The target is a high mobility group protein from Plasmodiidae, perhaps one domain of it: MYIYYILSSVLYMSSYIFYEFVSKQIDKMATKTQKKVIKKQNKKKKKDPLAPKRALSAYMFYVKDKRLEIIQERPELAKEVAQVGKLIGEAWGQLTPAQKAPYEKKAELDKVRYSKEIEEYRKTKE
The binder is a minibinder of 64 residues, and it starts as: SERQVRELISVIRDFARLYPQMEYLQVIGDDSDVSLREIRQVLAEIIRYFAEIQRKIREIIASQ

Structure prediction before any mutation:
């Protein structure tokens, strides 16, 4: 009984979070397509360019470094983005805590950066 | 029960593998050198993987 209730709650919350993520990615893809196509209508509402970028996780810093490294070693993978993503995910999962520490430090610093920037941004929107 | 606990841990592990892929998509989505087709490929894999997790959860719930 108790696990059934927990799983139902997880199903609901995960669906909500996932839907928001997918919707954001679809909007991002639509914006990218418009940049390549000659404009045919009025500009849609843009994101505020002054809005701070979200804080990056340790994994995201690792992805940036590792992707460049993999492509340098195997240039033929530059177009195989999904395959590269799988390789990076596997490599991250095999790292020791000591090997993750530099990326966790970068993520912590970026969290502090975001906190300062979002506080200033909120003041400008009041 | 121990079986129910094992099933819950399995679901948690599946989500722990899903989120790194979501973050990967965000990184490549900001990269100007990555084409829309490549981004669409990664997004499609994320959606497919999430659907499998949802199916697993529903099957566990239905087996109660």
């Amino acid at each position: 009984m108790y696990i059934y209730y927990i799983l139902s709650s997880v199903l609901y919350m995960s669906s909500y979070i996932f839907y928001e993520f997918v919707s954001k990615q679809i909007d991002k893809m639509a914006t990218k397509t418009q940049k390549k196509v000659i404009k045919k209508q009025n500009k849609k509402k843009k994101k505020d360019p002054l809005a701070p970028k979200r804080a990056l996780s340790a994994y995201m810093f690792y992805v940036k470094d590792k992707r460049l490294e993999i492509i340098q070693e195997r240039p033929e993978l530059a177009k195989e983005v999904a395959q590269v993503g799988k390789l990076i995910g596997e490599a991250w999962g095999q790292l020791t805590p000591a090997q993750k520490a530099p990326y966790e430090k970068k993520a912590e610093l970026d969290k502090v950066r975001y906190s300062k920037e979002i506080e200033e941004y909120r003041k400008t929107k009041e | 029960s121990e079986r129910q606990v094992r099933e819950l841990i399995s679901v948690i592990r599946d989500f722990a593998r899903l989120y790194p892929q979501m973050e990967y998509l965000q990184v490549i989505g900001d990269d100007s050198d990555v084409s829309l087709r490549e981004i669409r490929q990664v997004l499609a894999e994320i959606i497919r993987y999430f659907a499998e997790i949802q199916r697993k959860i529903r099957e566990i719930i239905a087996s109660q």

Where do these two chains meet? The binder is two long helices joined by a short loop at residues 31 to 34. Much of the target's site is greasy: a helical stretch carries Ile3, Leu7, Leu11, Phe18 and Phe21. Further along the target, Tyr59, Met60, Val63, Val81 and Trp92 add more nonpolar surface. Around these sit positive charges, among them Lys24, Lys28, Lys32, Arg67 and Lys86. The structures are modelled, and every verdict on binding comes from a predicted judgment of the interface, not from an experiment.

Begin in the binder's first helix, at Phe15, which packs against the target's Val10 and Ser14. Does the binder bind the target better with F15L? Yes, much better, by prediction, and Leu15 is carried forward. Yet the new side chain makes only marginal contact with Val10 and Ser14. The gains appear nearby: binder Leu8 now reaches Ile6 and Leu7, and binder Leu18 reaches Phe18. Perhaps the smaller side chain lets its neighbors settle closer, though the contacts don't prove it.

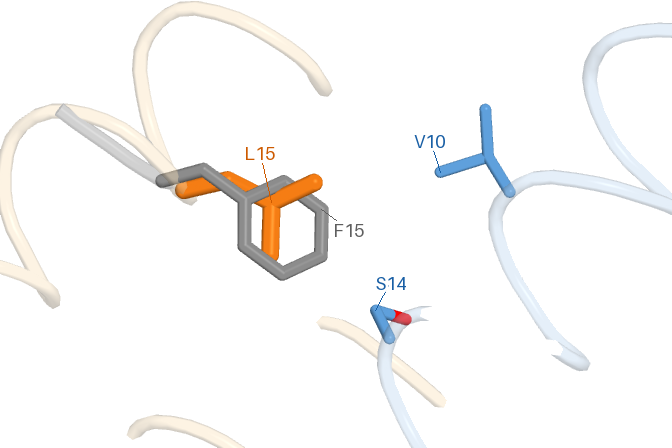
Close-up of F15L, with the old side chain in gray, the new one in orange and the target's Val10 and Ser14 in blue. Each close-up shows one of several predicted models, with close polar atoms joined by dashes; the text counts only contacts that most of the models share.

Now take two positions at once. In the loop, Asp31 forms a salt bridge with the target's Arg67, and its backbone hydrogen-bonds to Lys32. In the second helix, Val42 packs against Val81 and Ala82. What does D31W/V42I do to affinity for the target? It lowers it, and the predicted drop is large, so both changes are dropped. The model finds no reliable placement for the pair, so there are no new contacts to read. Tryptophan can't replace the negative charge that faces Arg67, which may be part of the cost, but the round can't divide the blame between the two changes.

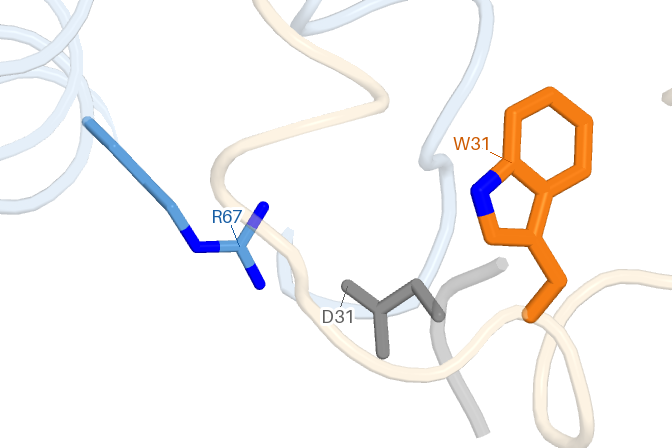
Close-up of D31W, one of the two changes in D31W/V42I, with the target's Arg67.

At the start of the second helix, Leu36 lies against the target's Met29, Lys32 and Thr33. Suppose we make L36I, keeping the size and moving the branch. Does that variant represent an improvement in binding to the target? No; predicted binding is neither better nor worse, and Leu36 stays. Isoleucine keeps Met29 and Lys32 and gives up Thr33. The two side chains are equally greasy and equal in size, which probably explains why so little changes.

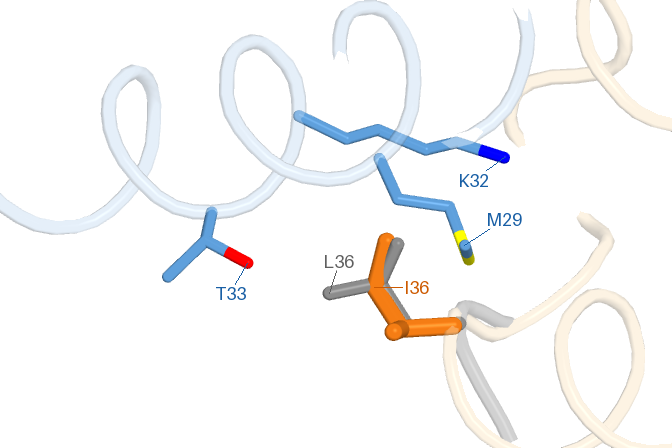
Close-up of L36I, with the target's Met29, Lys32 and Thr33.

Further along that helix, Gln41 only grazes the target's Ala82. Can we order Q41M without worrying about losing binding? Yes, binding should hold steady, according to the prediction, though nothing is gained and Gln41 stays in the best design so far. The methionine finds no lasting contact with the target. A residue that touches so little probably has little to lose.

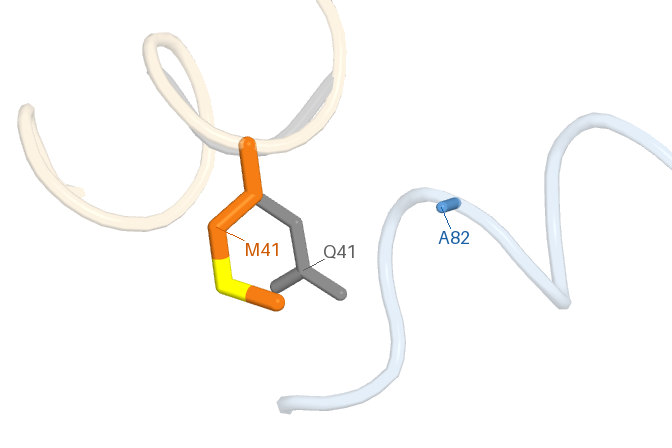
Close-up of Q41M, with the target's Ala82.

Back in the first helix, Glu23 hydrogen-bonds to the target's Ser57 and packs on Tyr59 and Met60. Does the binder bind the target better with E23Q, which removes the charge but keeps the length? No, about the same, the model says, and Glu23 remains. Glutamine keeps every one of those contacts. It is still polar and can still hydrogen-bond, so the negative charge itself seems to matter little here.

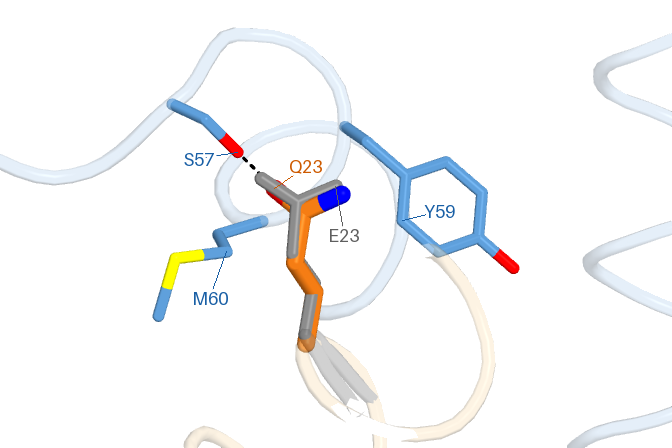
Close-up of E23Q, with the target's Ser57, Tyr59 and Met60.

Two residues on, Leu25 sits against the target's Phe21 and Gln25. What does L25M, one greasy side chain for another, do to affinity? It lowers it, by a wide predicted margin, and Leu25 stays. Met25 leaves Phe21 and Gln25 and is modelled against Val81 instead. Other contacts go too: binder Met22 loses Phe18, Gln26 loses Met60, and the backbone of Val34 loses its hydrogen bond to Lys32. The longer, more flexible side chain probably doesn't fit the space that leucine fills.

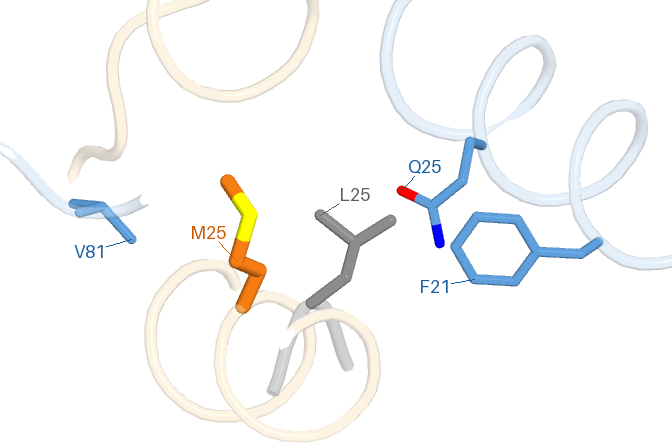
Close-up of L25M, with the target's Phe21, Gln25 and Val81.

What about the same kind of swap at Val27, which packs between the target's Met60 and Val63? Does the V27M variant represent an improvement in binding to the target? No, a regression, and a large one in the prediction, so valine is kept. Met27 still touches Val63 but no longer Met60. Binder Tyr24 also loses its hydrogen bond to the backbone of Gly85 and its packing on Ile88. The likely trouble is size, since methionine is longer than valine and just as nonpolar.

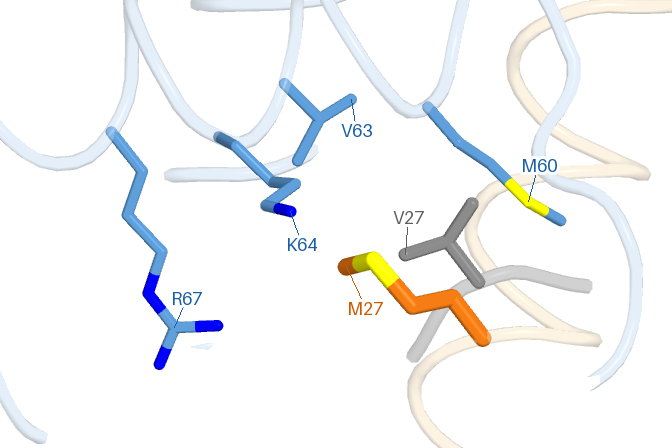
Close-up of V27M, with the target's Met60, Val63, Lys64 and Arg67.

Near the start of the binder, Gln4 packs on the target's Ile3. Phenylalanine would offer a broad greasy face there. Can we order Q4F without worrying about losing binding? Yes, binding should hold steady, but the model sees no gain, and Gln4 stays. Phe4 still packs on Ile3. Elsewhere the books roughly balance: binder Gln26 gains a hydrogen bond to Arg54, while binder Leu8 loses Ile6 and Leu7, and Ile57 loses Leu7. Those losses may offset whatever the aromatic ring adds.

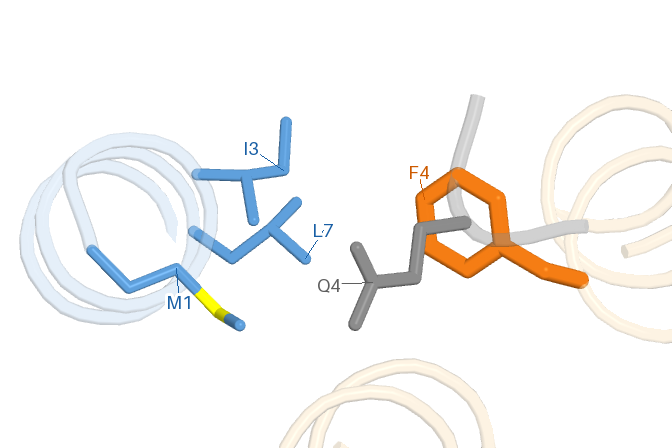
Close-up of Q4F, with the target's Met1, Ile3 and Leu7.

Return to Glu23, with its hydrogen bond to Ser57 and its packing on Tyr59 and Met60, and add Asp30, which forms a salt bridge with the target's Lys28. Does the binder bind the target better with E23A/D30N? No, much worse, by prediction, and neither change is carried forward. Ala23 still packs on Tyr59 and Met60 but has no side chain that can hydrogen-bond; binder Tyr19 now bonds to Ser57 instead. Asn30 makes only slight contact with Lys28. Removing a negative charge beside a lysine is a plausible cost, but with two changes made together, neither can be singled out.

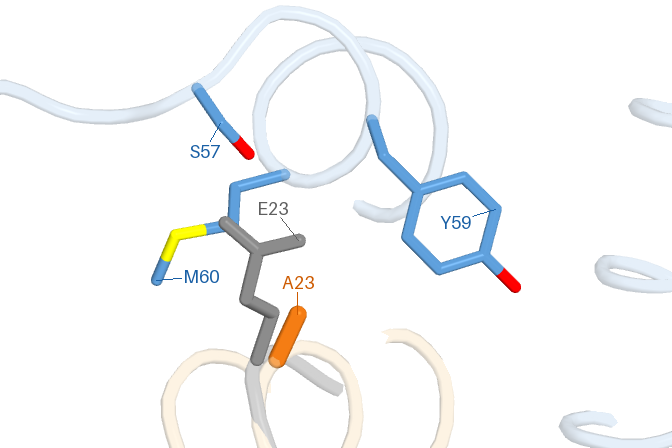
Close-up of E23A, one of the two changes in E23A/D30N, with the target's Ser57, Tyr59 and Met60.

At the end of the loop, Val34 packs on the target's Val81, and its backbone hydrogen-bonds to Lys32. What does V34D do to affinity for the target? It lowers it, and again the predicted loss is large, so Val34 stays. The model can't place the variant with confidence, which leaves no contacts to compare. A charged side chain is a poor partner for a valine, and that is the likeliest reason.

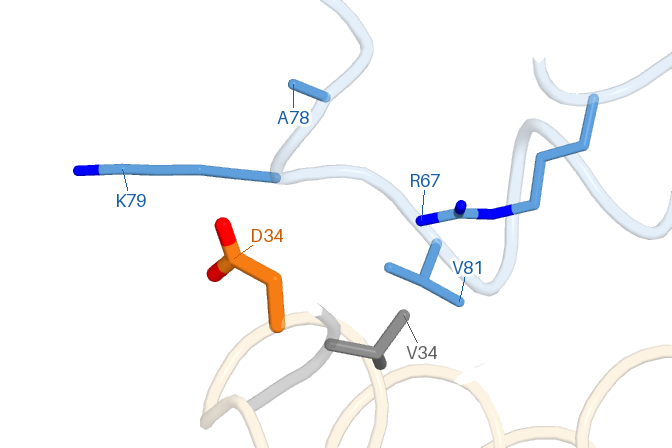
Close-up of V34D, with the variant laid onto the earlier design's pose, and the target's Arg67, Ala78, Lys79 and Val81.

Gln26, in the first helix, packs on the target's Phe21 and Met60, with lysines close by. Q26E keeps the length and adds a negative charge. Does it represent an improvement in binding to the target? Yes, a predicted improvement, and Glu26 joins the best design so far. It keeps Phe21 and Met60, and adds salt bridges with Lys24 and Lys28 and a hydrogen bond to Gln25. Opposite charges attract, which probably accounts for the gain.

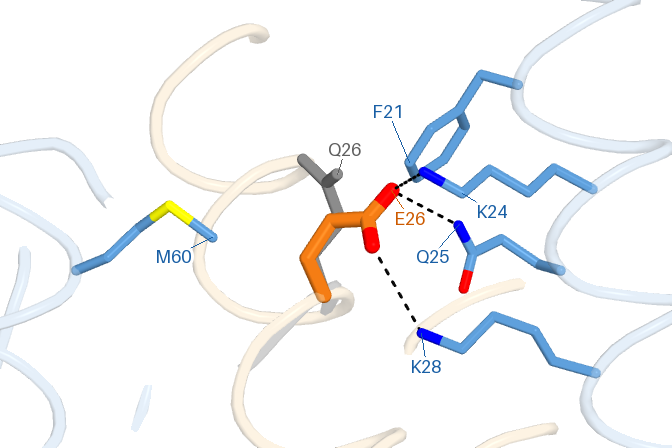
Close-up of Q26E, with the target's Phe21, Lys24, Gln25, Lys28 and Met60.

Now Pro20, which packs on the target's Tyr59. Can we order P20F without worrying about losing binding? Yes, binding should hold steady, in the model's view, but it doesn't rise, and Pro20 stays for now. Phe20 keeps Tyr59 and adds Trp92. Against that, binder Leu8 loses Leu7 and binder Ile61 loses Ser8. An extra aromatic contact, it seems, doesn't guarantee a gain.

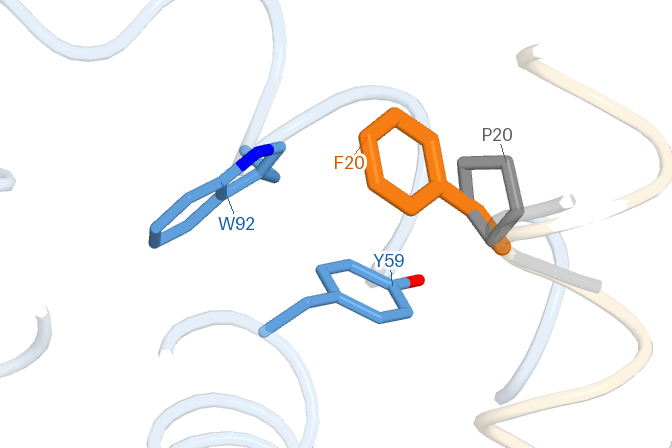
Close-up of P20F, with the target's Tyr59 and Trp92.

Try position 20 again, this time together with Ile28, which packs on the target's Val81. Does the binder bind the target better with P20R/I28V? Yes, better, the prediction says, and both changes are carried forward. Arg20 packs on Tyr59 and Trp92, and Val28 touches Arg67 as well as Val81. Arginine's positive charge sits well against aromatic rings, which may help. Still, the two changes arrive together, so the credit can't be split.

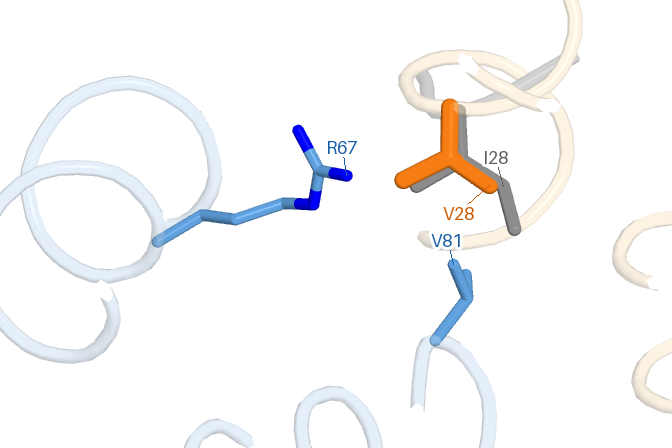
Close-up of I28V, one of the two changes in P20R/I28V, with the target's Arg67 and Val81.

Both positions can be pushed further. Arg20 now packs on Tyr59 and Trp92, and Val28 on Arg67 and Val81. What does R20K/V28F do to affinity? It lowers it, with a large predicted fall, and the best design so far is unchanged. Neither new side chain gets a dependable placement. Phenylalanine is much bulkier than valine and may not fit, but the lysine changes in the same round, so that remains a guess.

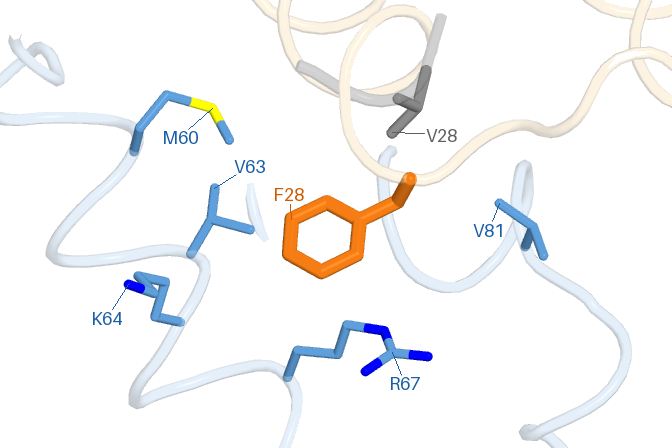
Close-up of V28F, one of the two changes in R20K/V28F, with the target's Met60, Val63, Lys64, Arg67 and Val81.

Back to Val34, still packed on Val81, its backbone still bonded to Lys32. If a charge fails there, what of a large aromatic? Does the V34Y variant represent an improvement in binding to the target? No, a regression, predicted to be plain rather than large, and valine is kept. Yet Tyr34 makes more contacts of its own: it packs on Arg67 and Val81 and hydrogen-bonds to Arg67 and to the backbone of Ala78. Meanwhile binder Asp31 loses its salt bridge with Arg67, and Val28 loses its packing there. The bulky newcomer probably displaces partners that were already working.

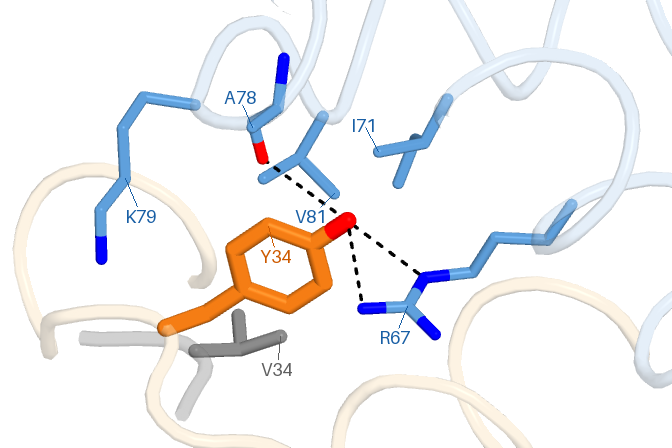
Close-up of V34Y, with the target's Arg67, Ile71, Ala78, Lys79 and Val81.

Gln41 gets a second look; in the present design it packs on Ala82. Can we order Q41I without worrying about losing binding? Yes, predicted binding should hold steady, though Gln41 keeps its place. Ile41 scarcely meets Ala82, and binder Glu26 loses a salt bridge with Arg54. As with methionine, a greasier side chain finds little to hold at this spot.

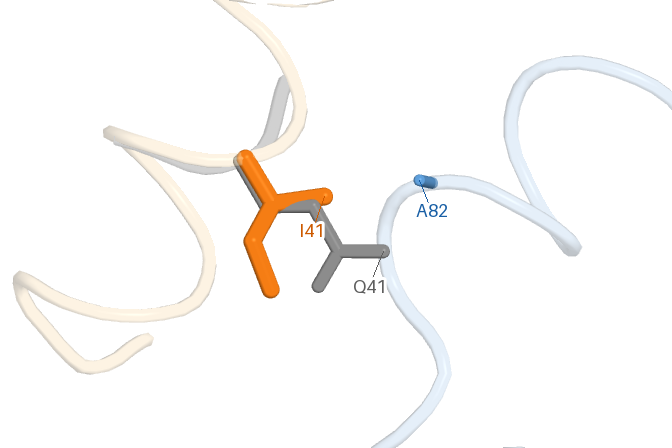
Close-up of Q41I, with the target's Ala82.

What if Arg20, on Tyr59 and Trp92, becomes the phenylalanine that earlier matched proline? Does the binder bind the target better with R20F? No, much worse, by the model's reckoning, and Arg20 stays. Phe20 has no trustworthy placement this time. It gives up arginine's positive charge, a likely part of the loss, but the contacts can't settle it.

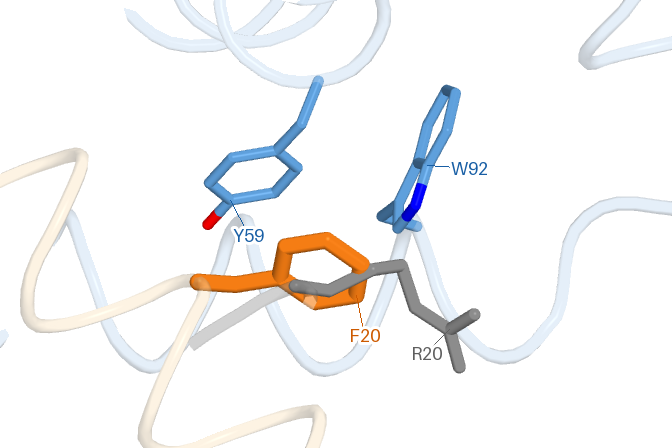
Close-up of R20F, with the target's Tyr59 and Trp92.

Last, Glu45 in the second helix, which forms a salt bridge with the target's Lys86. What does E45K do to affinity for the target? It lowers it, and the predicted loss is large, so Glu45 stays. Lys45 holds no stable contact with the target, and contacts far away, such as binder Gln4 on Ile3, disappear too. Two positive charges repel, which is the simplest explanation.

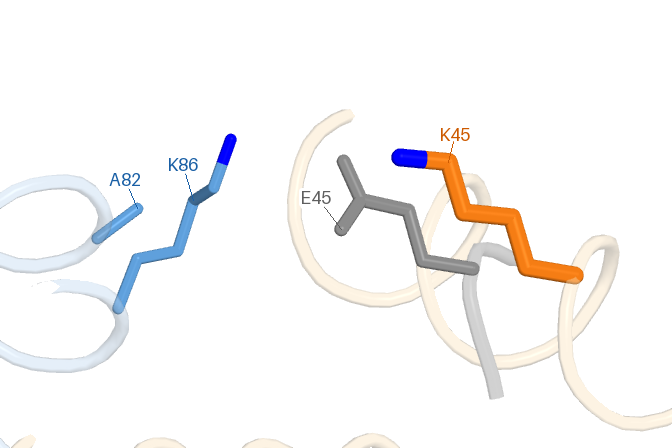
Close-up of E45K, with the target's Ala82 and Lys86.

So the best design overall is the one that came out of P20R/I28V. It differs from the start by F15L, Q26E, P20R and I28V, and it is predicted to bind far better than the start: SERQVRELISVIRDLARLYRQMEYLEVVGDDSDVSLREIRQVLAEIIRYFAEIQRKIREIIASQ

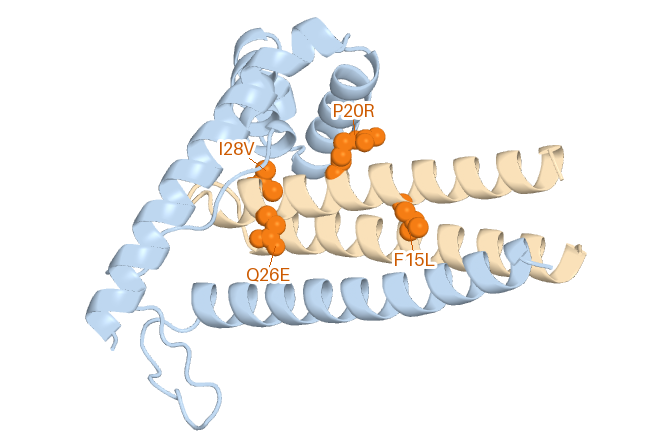
The whole final complex, with the target in pale blue, the binder in pale orange, and the side chains that differ from the start as orange spheres.

What, then, does this target want from a binder? The predictions favor a greasy core of well-fitted side chains. Leu25 belongs against Phe21 and Gln25, and Val27 against Met60 and Val63; methionine is costly at both. Position 34 favors a small nonpolar residue beside Val81, since both aspartate and tyrosine lose there. Position 15 favors leucine over phenylalanine, even though leucine touches little itself.

Around that core, the target's positive charges call for negative partners. Glu26 near Lys24 and Lys28 has the clearest support, and Glu45 opposite Lys86 shouldn't be reversed to lysine. Asp30 near Lys28 and Asp31 near Arg67 look worth keeping, though each was tested only alongside another change. At position 23, a polar side chain that reaches Ser57 is enough, charged or not.

Position 20 favors arginine over phenylalanine against Tyr59 and Trp92 in the final design, while the separate worth of Val28 remains open. Positions 4, 36 and 41 tolerate the swaps tried, so they are poor places to look for large gains. Above all, the predictions warn against bulk where the fit is already close, and against counting new contacts without asking which old ones they cost.